The binding site on Blr5474, a Bradyrhizobium protein, poses a mixed chemical problem. An antibody must meet serine-rich strands, a helix bearing both charged and nonpolar side chains, and loops that offer backbone groups alongside aromatic rings. The binder here was an antibody Fv with a heavy chain (HC) and a light chain (LC). All structures and binding outcomes were computed, and none was measured.

Target sequence: MKQSISLNAKLRWPDVKDHYVVLYEGHVIGNVHRSGDSWSWSISVPMGLPDWSVGNAASLHDGIKALGNAWAAILKSTSAERLQRAWDLERAAETRNTGFESNI

Starting design: VH: QVQLVQSGAEVKKPGSSVKVSCKASGYTFTNYEISWVRQAPGQGLEWIGGINTYSGKTNYNAKFQGRVTITVDKSTTTAYMELSSLRSEDTAVYFCARESRWYLTYTMDVWGQGTTVTVSS VL: DIQMTQSPSSLSASVGDRVTITCKASQSIDVFLAWYQQKPGKAPKFLIYAADERASGVPDRFSGSGSGTDFTLTISSLQPEDFATYFCQQTYSLPLTFGQGTKLEIK

Modelled complex:
């Protein structure tokens, strides 16, 4: 049975057309951006992530799709408690005033 | 087989500059920020600065502001740190490190082997 | 700048011992603290992030705790490969700052 997951993608910066962040239920879970002649995608949720949570794709569309498939698999193996801890860390990290711009 | 490989040891005179390279392999370079950290002999670790490998934007420890320049070359997946106006106190092992991929982190999950810079008067 | 102070600066222990290393921040850093292990002539190795989250591949005997200003790293049963210097690092604000290190030696 295929699990359906709703993801949104939006530009990380309004004037940079080749870097997208991907959101799941309002949380930034990763990005897809152009890297040379291909697109690079990665998941960046603050928890232990498997080696296959990053990759390359031929297009933006394929990158978003690959990221979504990886995230669905990660969700399937992640307890609700662990996921909530990740969101708690995300929230806490957003309150820091560091000025350091992350690649995400 | 993620790794960061740094350039070799340097011996420098006071007042000169040094530029250390850090070649990344085994991962997508633009997905991770790079920090530079140094360790004087028998001393602890000191953060020099970091760079967003996608945008090229930098943050420097104010202690080094005006003497340090951190850059990247995306085509060779290489980061650089240049320190000018060298003093004997700058003698240290200089490390590059990859910052962890999860959101808003400054933790350093992969380190280069280090580059010894010796500044002798 | 946030100062990180570790204690003790060194300690001697035997294989199988339980040891605790502490790290104190000069102001609250919430849970934004990491721990690293460093052996002589080597780069630091990442152990713990967010005060209590083990990095991938780090054995269960390593655990971290704390929030605010007071943090601990505990090794529940020392192994021969654990004799090293341990550093804490605050990840709360720039500039990033490290504790001065704790050298763990074989007794």

Numbering runs sequentially along each chain. Binder residues are marked HC or LC, and unmarked residues belong to the target. Each replacement was made on the current lead, initially the starting design, and compared with it.

## Trial 1: HC 57

HC lysine 57 to tyrosine replaced a residue that formed a salt bridge with Glu101. Predicted binding was essentially unchanged, and the lead was retained. Tyrosine only grazed Glu101, suggesting that this charge pair contributed little.

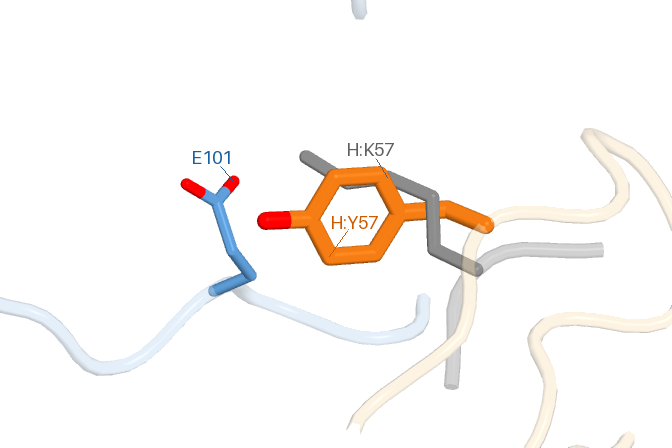
HC lysine 57 (gray, old) to tyrosine (orange, new), with target Glu101 (blue). Each close-up shows one of several predicted models, with close polar atoms joined by dashes; a bond that most other predictions lack is treated as absent in the text.

## Trial 2: HC 99

HC glutamate 99 to valine altered a residue with no consistent target contact. The variant ranked about level and was set aside. Valine made no steady contact either, and gains elsewhere, including LC Leu96 against Phe100, brought no evident benefit.

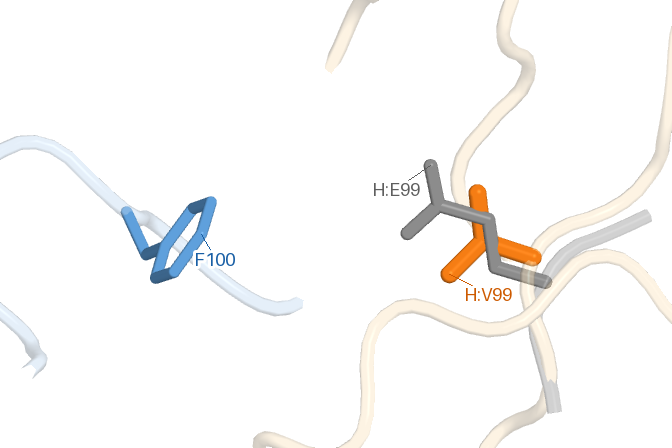
HC glutamate 99 to valine, with target Phe100.

## Trial 3: LC 32

LC phenylalanine 32 to aspartate removed a ring that lay against Ala92, Ala93 and Arg96. This design was predicted to bind far worse and was dropped. No reliable bound arrangement emerged. A short, charged side chain probably could not substitute for the ring's broad nonpolar face over the alanines.

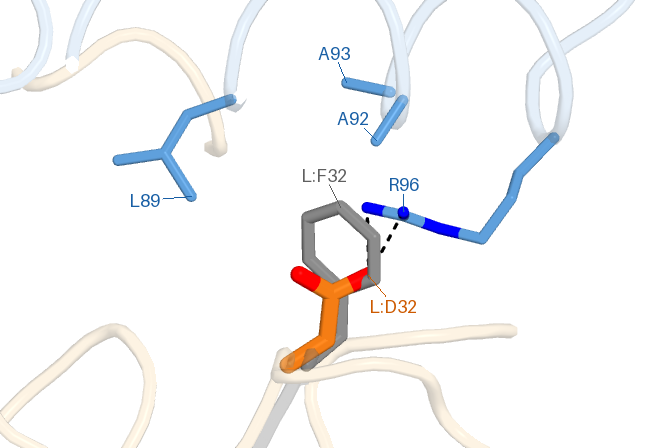
LC phenylalanine 32 to aspartate, with target Leu89, Ala92, Ala93 and Arg96.

## Trial 4: LC 92

LC tyrosine 92 to phenylalanine took the hydroxyl from a ring resting on Arg96. The predicted effect was neutral, so tyrosine stayed. Phenylalanine kept the same contact, implying that the hydroxyl was dispensable in this lead.

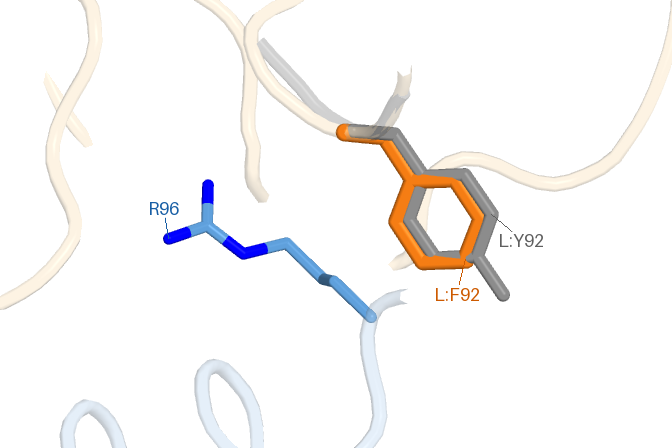
LC tyrosine 92 to phenylalanine, with target Arg96.

## Trial 5: HC 101

HC arginine 101 to alanine truncated a side chain that touched Ser44 and hydrogen-bonded to Ser53 and the Ile43 backbone. Predicted binding was weaker, and arginine was kept. Alanine merely brushed Ser44 and Ile104, and the salt bridge from HC Lys57 also disappeared. Arginine's reach and hydrogen-bond donors likely suited this polar strand surface.

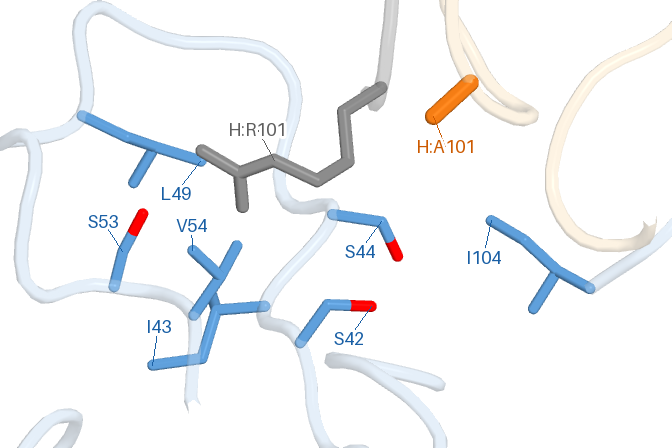
HC arginine 101 to alanine, with target residues including Ile43, Ser44 and Ser53.

## Trial 6: HC 59

HC asparagine 59 to proline changed a residue lying against Phe100. The design ranked about the same and was not adopted. Proline had no persistent target contact, so the original packing appeared to matter little at this stage.

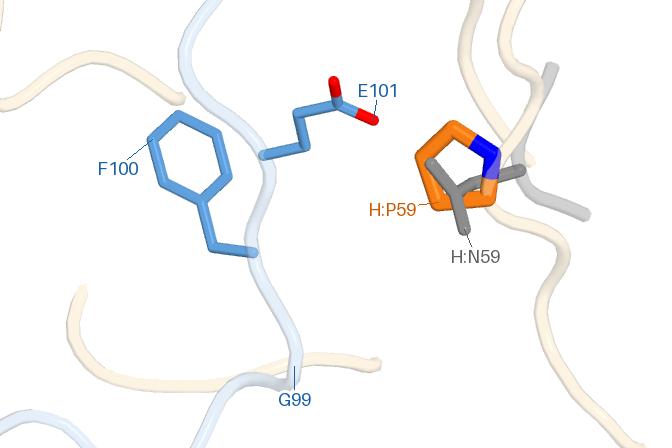
HC asparagine 59 to proline, with target Gly99, Phe100 and Glu101.

## Trial 7: LC 94

LC leucine 94 to tyrosine enlarged a side chain touching Thr98 and Phe100. Predicted binding was similar, leaving the lead as it was. Tyrosine met the same residues, apparently gaining nothing from its size. Elsewhere, HC Tyr106 reached Arg96, while LC Glu53 lost its salt bridge to Arg82.

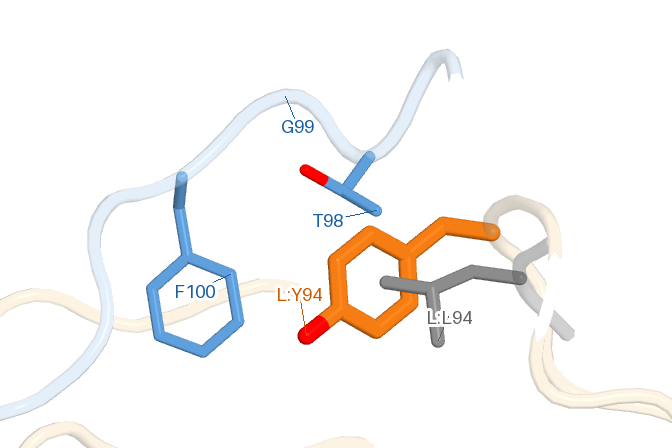
LC leucine 94 to tyrosine, with target Thr98, Gly99 and Phe100.

## Trial 8: HC 102

HC tryptophan 102 to asparagine exchanged a large ring that only skimmed Ile104 and the stretch from Ser44 to Met47. The variant was predicted to bind better and became the current lead. Both the asparagine and HC Leu104 now packed against Pro46. Removing poorly engaged bulk may have let this loop, CDR-H3, settle closer.

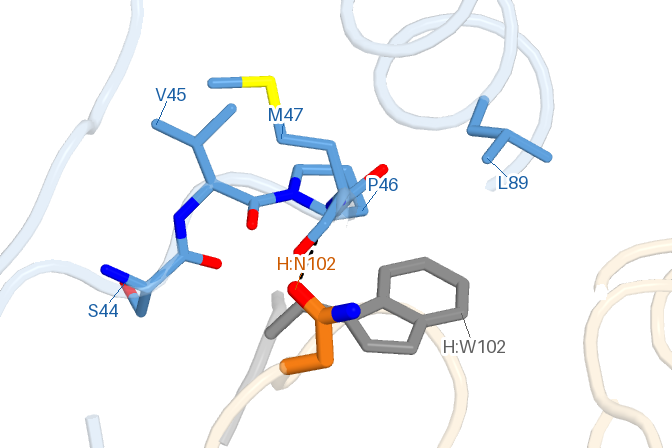
HC tryptophan 102 to asparagine, with target Ser44 through Met47 and Leu89.

## Trial 9: HC 104

HC leucine 104 to proline altered a residue that contacted Pro46, Glu90 and Ala93 and hydrogen-bonded through its backbone to Arg96. The predicted effect was positive, and the replacement was carried forward. Proline preserved all these contacts. HC Arg101 gained packing against Ser44 and Leu49, as did LC Tyr49 against Met47, although LC Tyr92 lost a hydrogen bond to the Thr95 backbone. Proline's constrained ring plausibly held the loop in a fitting shape.

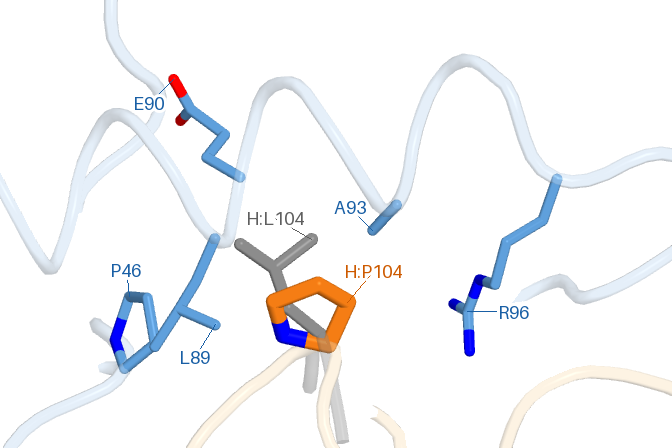
HC leucine 104 to proline, with target Pro46, Leu89, Glu90, Ala93 and Arg96.

## Trial 10: HC 33

HC glutamate 33 to tyrosine replaced a residue that touched Ser102 and hydrogen-bonded to the Asn103 backbone. Predicted binding held steady, and glutamate remained. Tyrosine lay against Phe100 and Glu101 and bonded to Asn103 through its own backbone. Losses elsewhere, including the hydrogen bond from HC Asn52 to Asn103, may have offset the new packing.

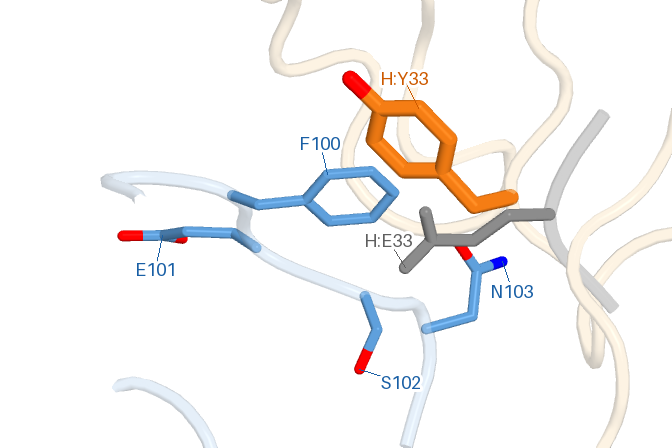
HC glutamate 33 to tyrosine, with target Phe100 through Asn103.

## Trial 11: HC 55

HC serine 55 to phenylalanine put a ring where there had been only glancing contact with Trp13. The design ranked lower and was discarded. The ring packed against Trp13 and Val16, so the contacts did not explain the decline. This loop position may simply prefer a small or polar residue.

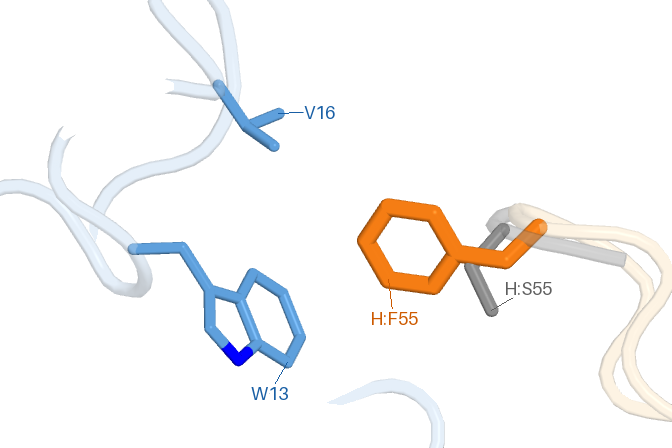
HC serine 55 to phenylalanine, with target Trp13 and Val16.

## Trial 12: HC 104

HC proline 104 to glutamate introduced a charge at the position touching Pro46, Glu90, Ala93 and Arg96. Predicted binding was far weaker, so proline stayed. Glutamate retained only marginal contact with Arg96, and HC Arg101 lost its packing against Ser44 and Leu49. A carboxylate was probably ill suited to a largely nonpolar patch beside Glu90, which had accommodated both leucine and proline.

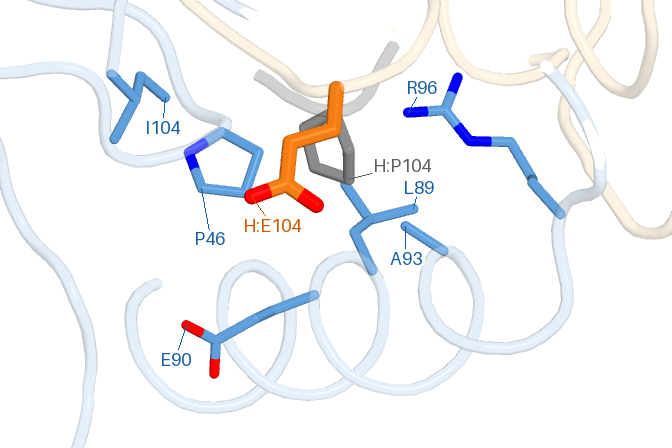
HC proline 104 to glutamate, with target residues including Pro46, Glu90, Ala93 and Arg96.

## Trial 13: LC 53

LC glutamate 53 to asparagine neutralized a residue that formed salt bridges with Arg82 and Arg85. The predicted effect was strongly negative, and the replacement was rejected. Asparagine managed only a hydrogen bond to Arg85. Negative charge near these arginines seemed important, even though the Arg82 bridge had lapsed without evident cost in trial 7, where glutamate was still present.

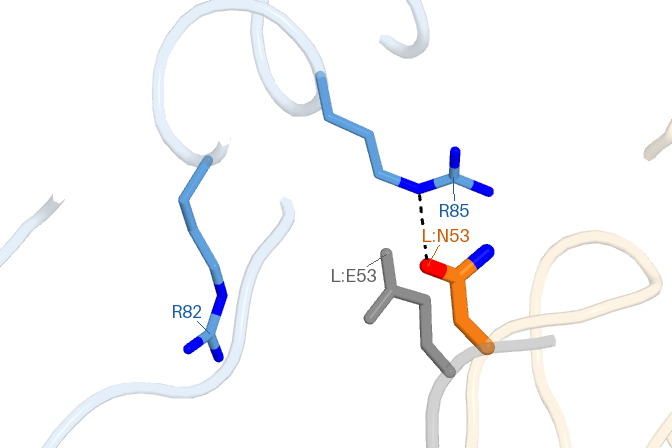
LC glutamate 53 to asparagine, with target Arg82 and Arg85.

## Trial 14: LC 94

LC leucine 94 to alanine shortened a side chain that, in the current lead, rested on Phe100. The variant ranked higher and became the lead. Alanine touched Thr98 and formed a backbone-to-backbone hydrogen bond with Asn97. HC Asn59 gained a hydrogen bond to the Thr98 backbone and LC Tyr92 one to Thr95, while HC Glu33 released Ser102 and Asn103. A small side chain likely allowed a closer backbone approach than leucine or tyrosine had.

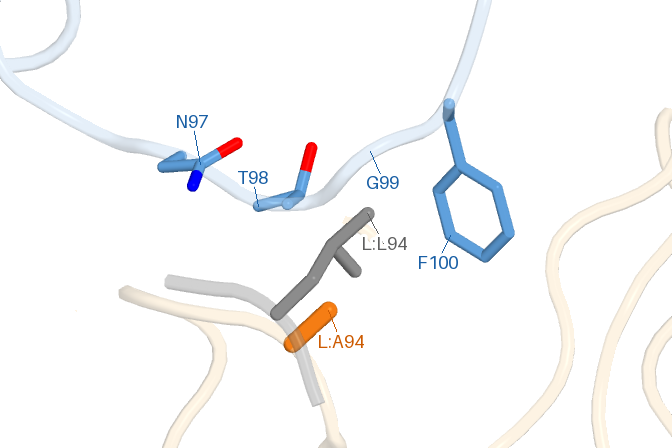
LC leucine 94 to alanine, with target Asn97 through Phe100.

## Trial 15: HC 31

HC asparagine 31 to methionine lengthened a residue then in light contact with His33, Ser40, Trp41, Ser42 and Val54. The design was predicted to bind far worse and was not kept. Methionine packed against the target's Asn31, His33 and Ser40 through Ser42, while HC Thr30 lost its packing against His33. The nonpolar chain may have crowded its neighbor or covered polar groups without satisfying them.

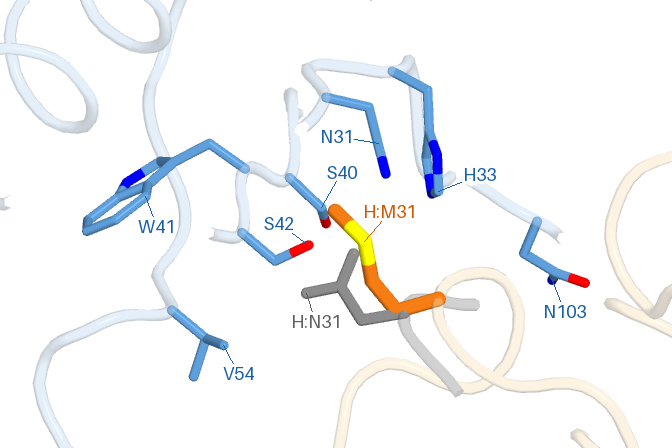
HC asparagine 31 to methionine, with target residues including His33, Ser40, Trp41 and Ser42.

## The resulting design

The best design came from trial 14 and ranked far higher than the start. It combined HC tryptophan 102 to asparagine, HC leucine 104 to proline and LC leucine 94 to alanine, and its interface was predicted with confidence.

Final design: VH: QVQLVQSGAEVKKPGSSVKVSCKASGYTFTNYEISWVRQAPGQGLEWIGGINTYSGKTNYNAKFQGRVTITVDKSTTTAYMELSSLRSEDTAVYFCARESRNYPTYTMDVWGQGTTVTVSS VL: DIQMTQSPSSLSASVGDRVTITCKASQSIDVFLAWYQQKPGKAPKFLIYAADERASGVPDRFSGSGSGTDFTLTISSLQPEDFATYFCQQTYSAPLTFGQGTKLEIK

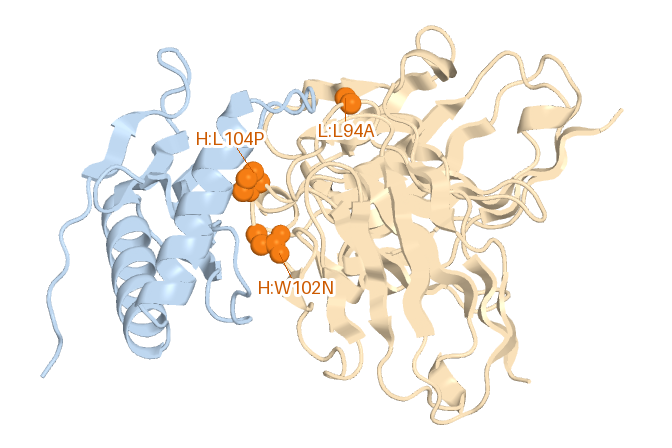
The final complex, with the target pale blue, the binder pale orange and side chains that differ from the start as orange spheres.

The predictions favored an aromatic ring at LC 32 over Ala92, Ala93 and Arg96, an acidic residue at LC 53 facing Arg82 and Arg85, and a long hydrogen-bond donor at HC 101 reaching Ile43 and Ser53. HC Tyr54 and HC Tyr106 also provided broad modelled packing, though neither was varied. Predicted gains came from compact residues: asparagine at HC 102 and proline at HC 104 against Pro46, and alanine at LC 94 beside the Asn97 backbone.

The predictions disfavored acidic side chains at LC 32 and HC 104, loss of the LC 53 charge, truncation of HC 101, and large nonpolar residues at HC 31 and HC 55, where added packing accompanied weaker predicted binding.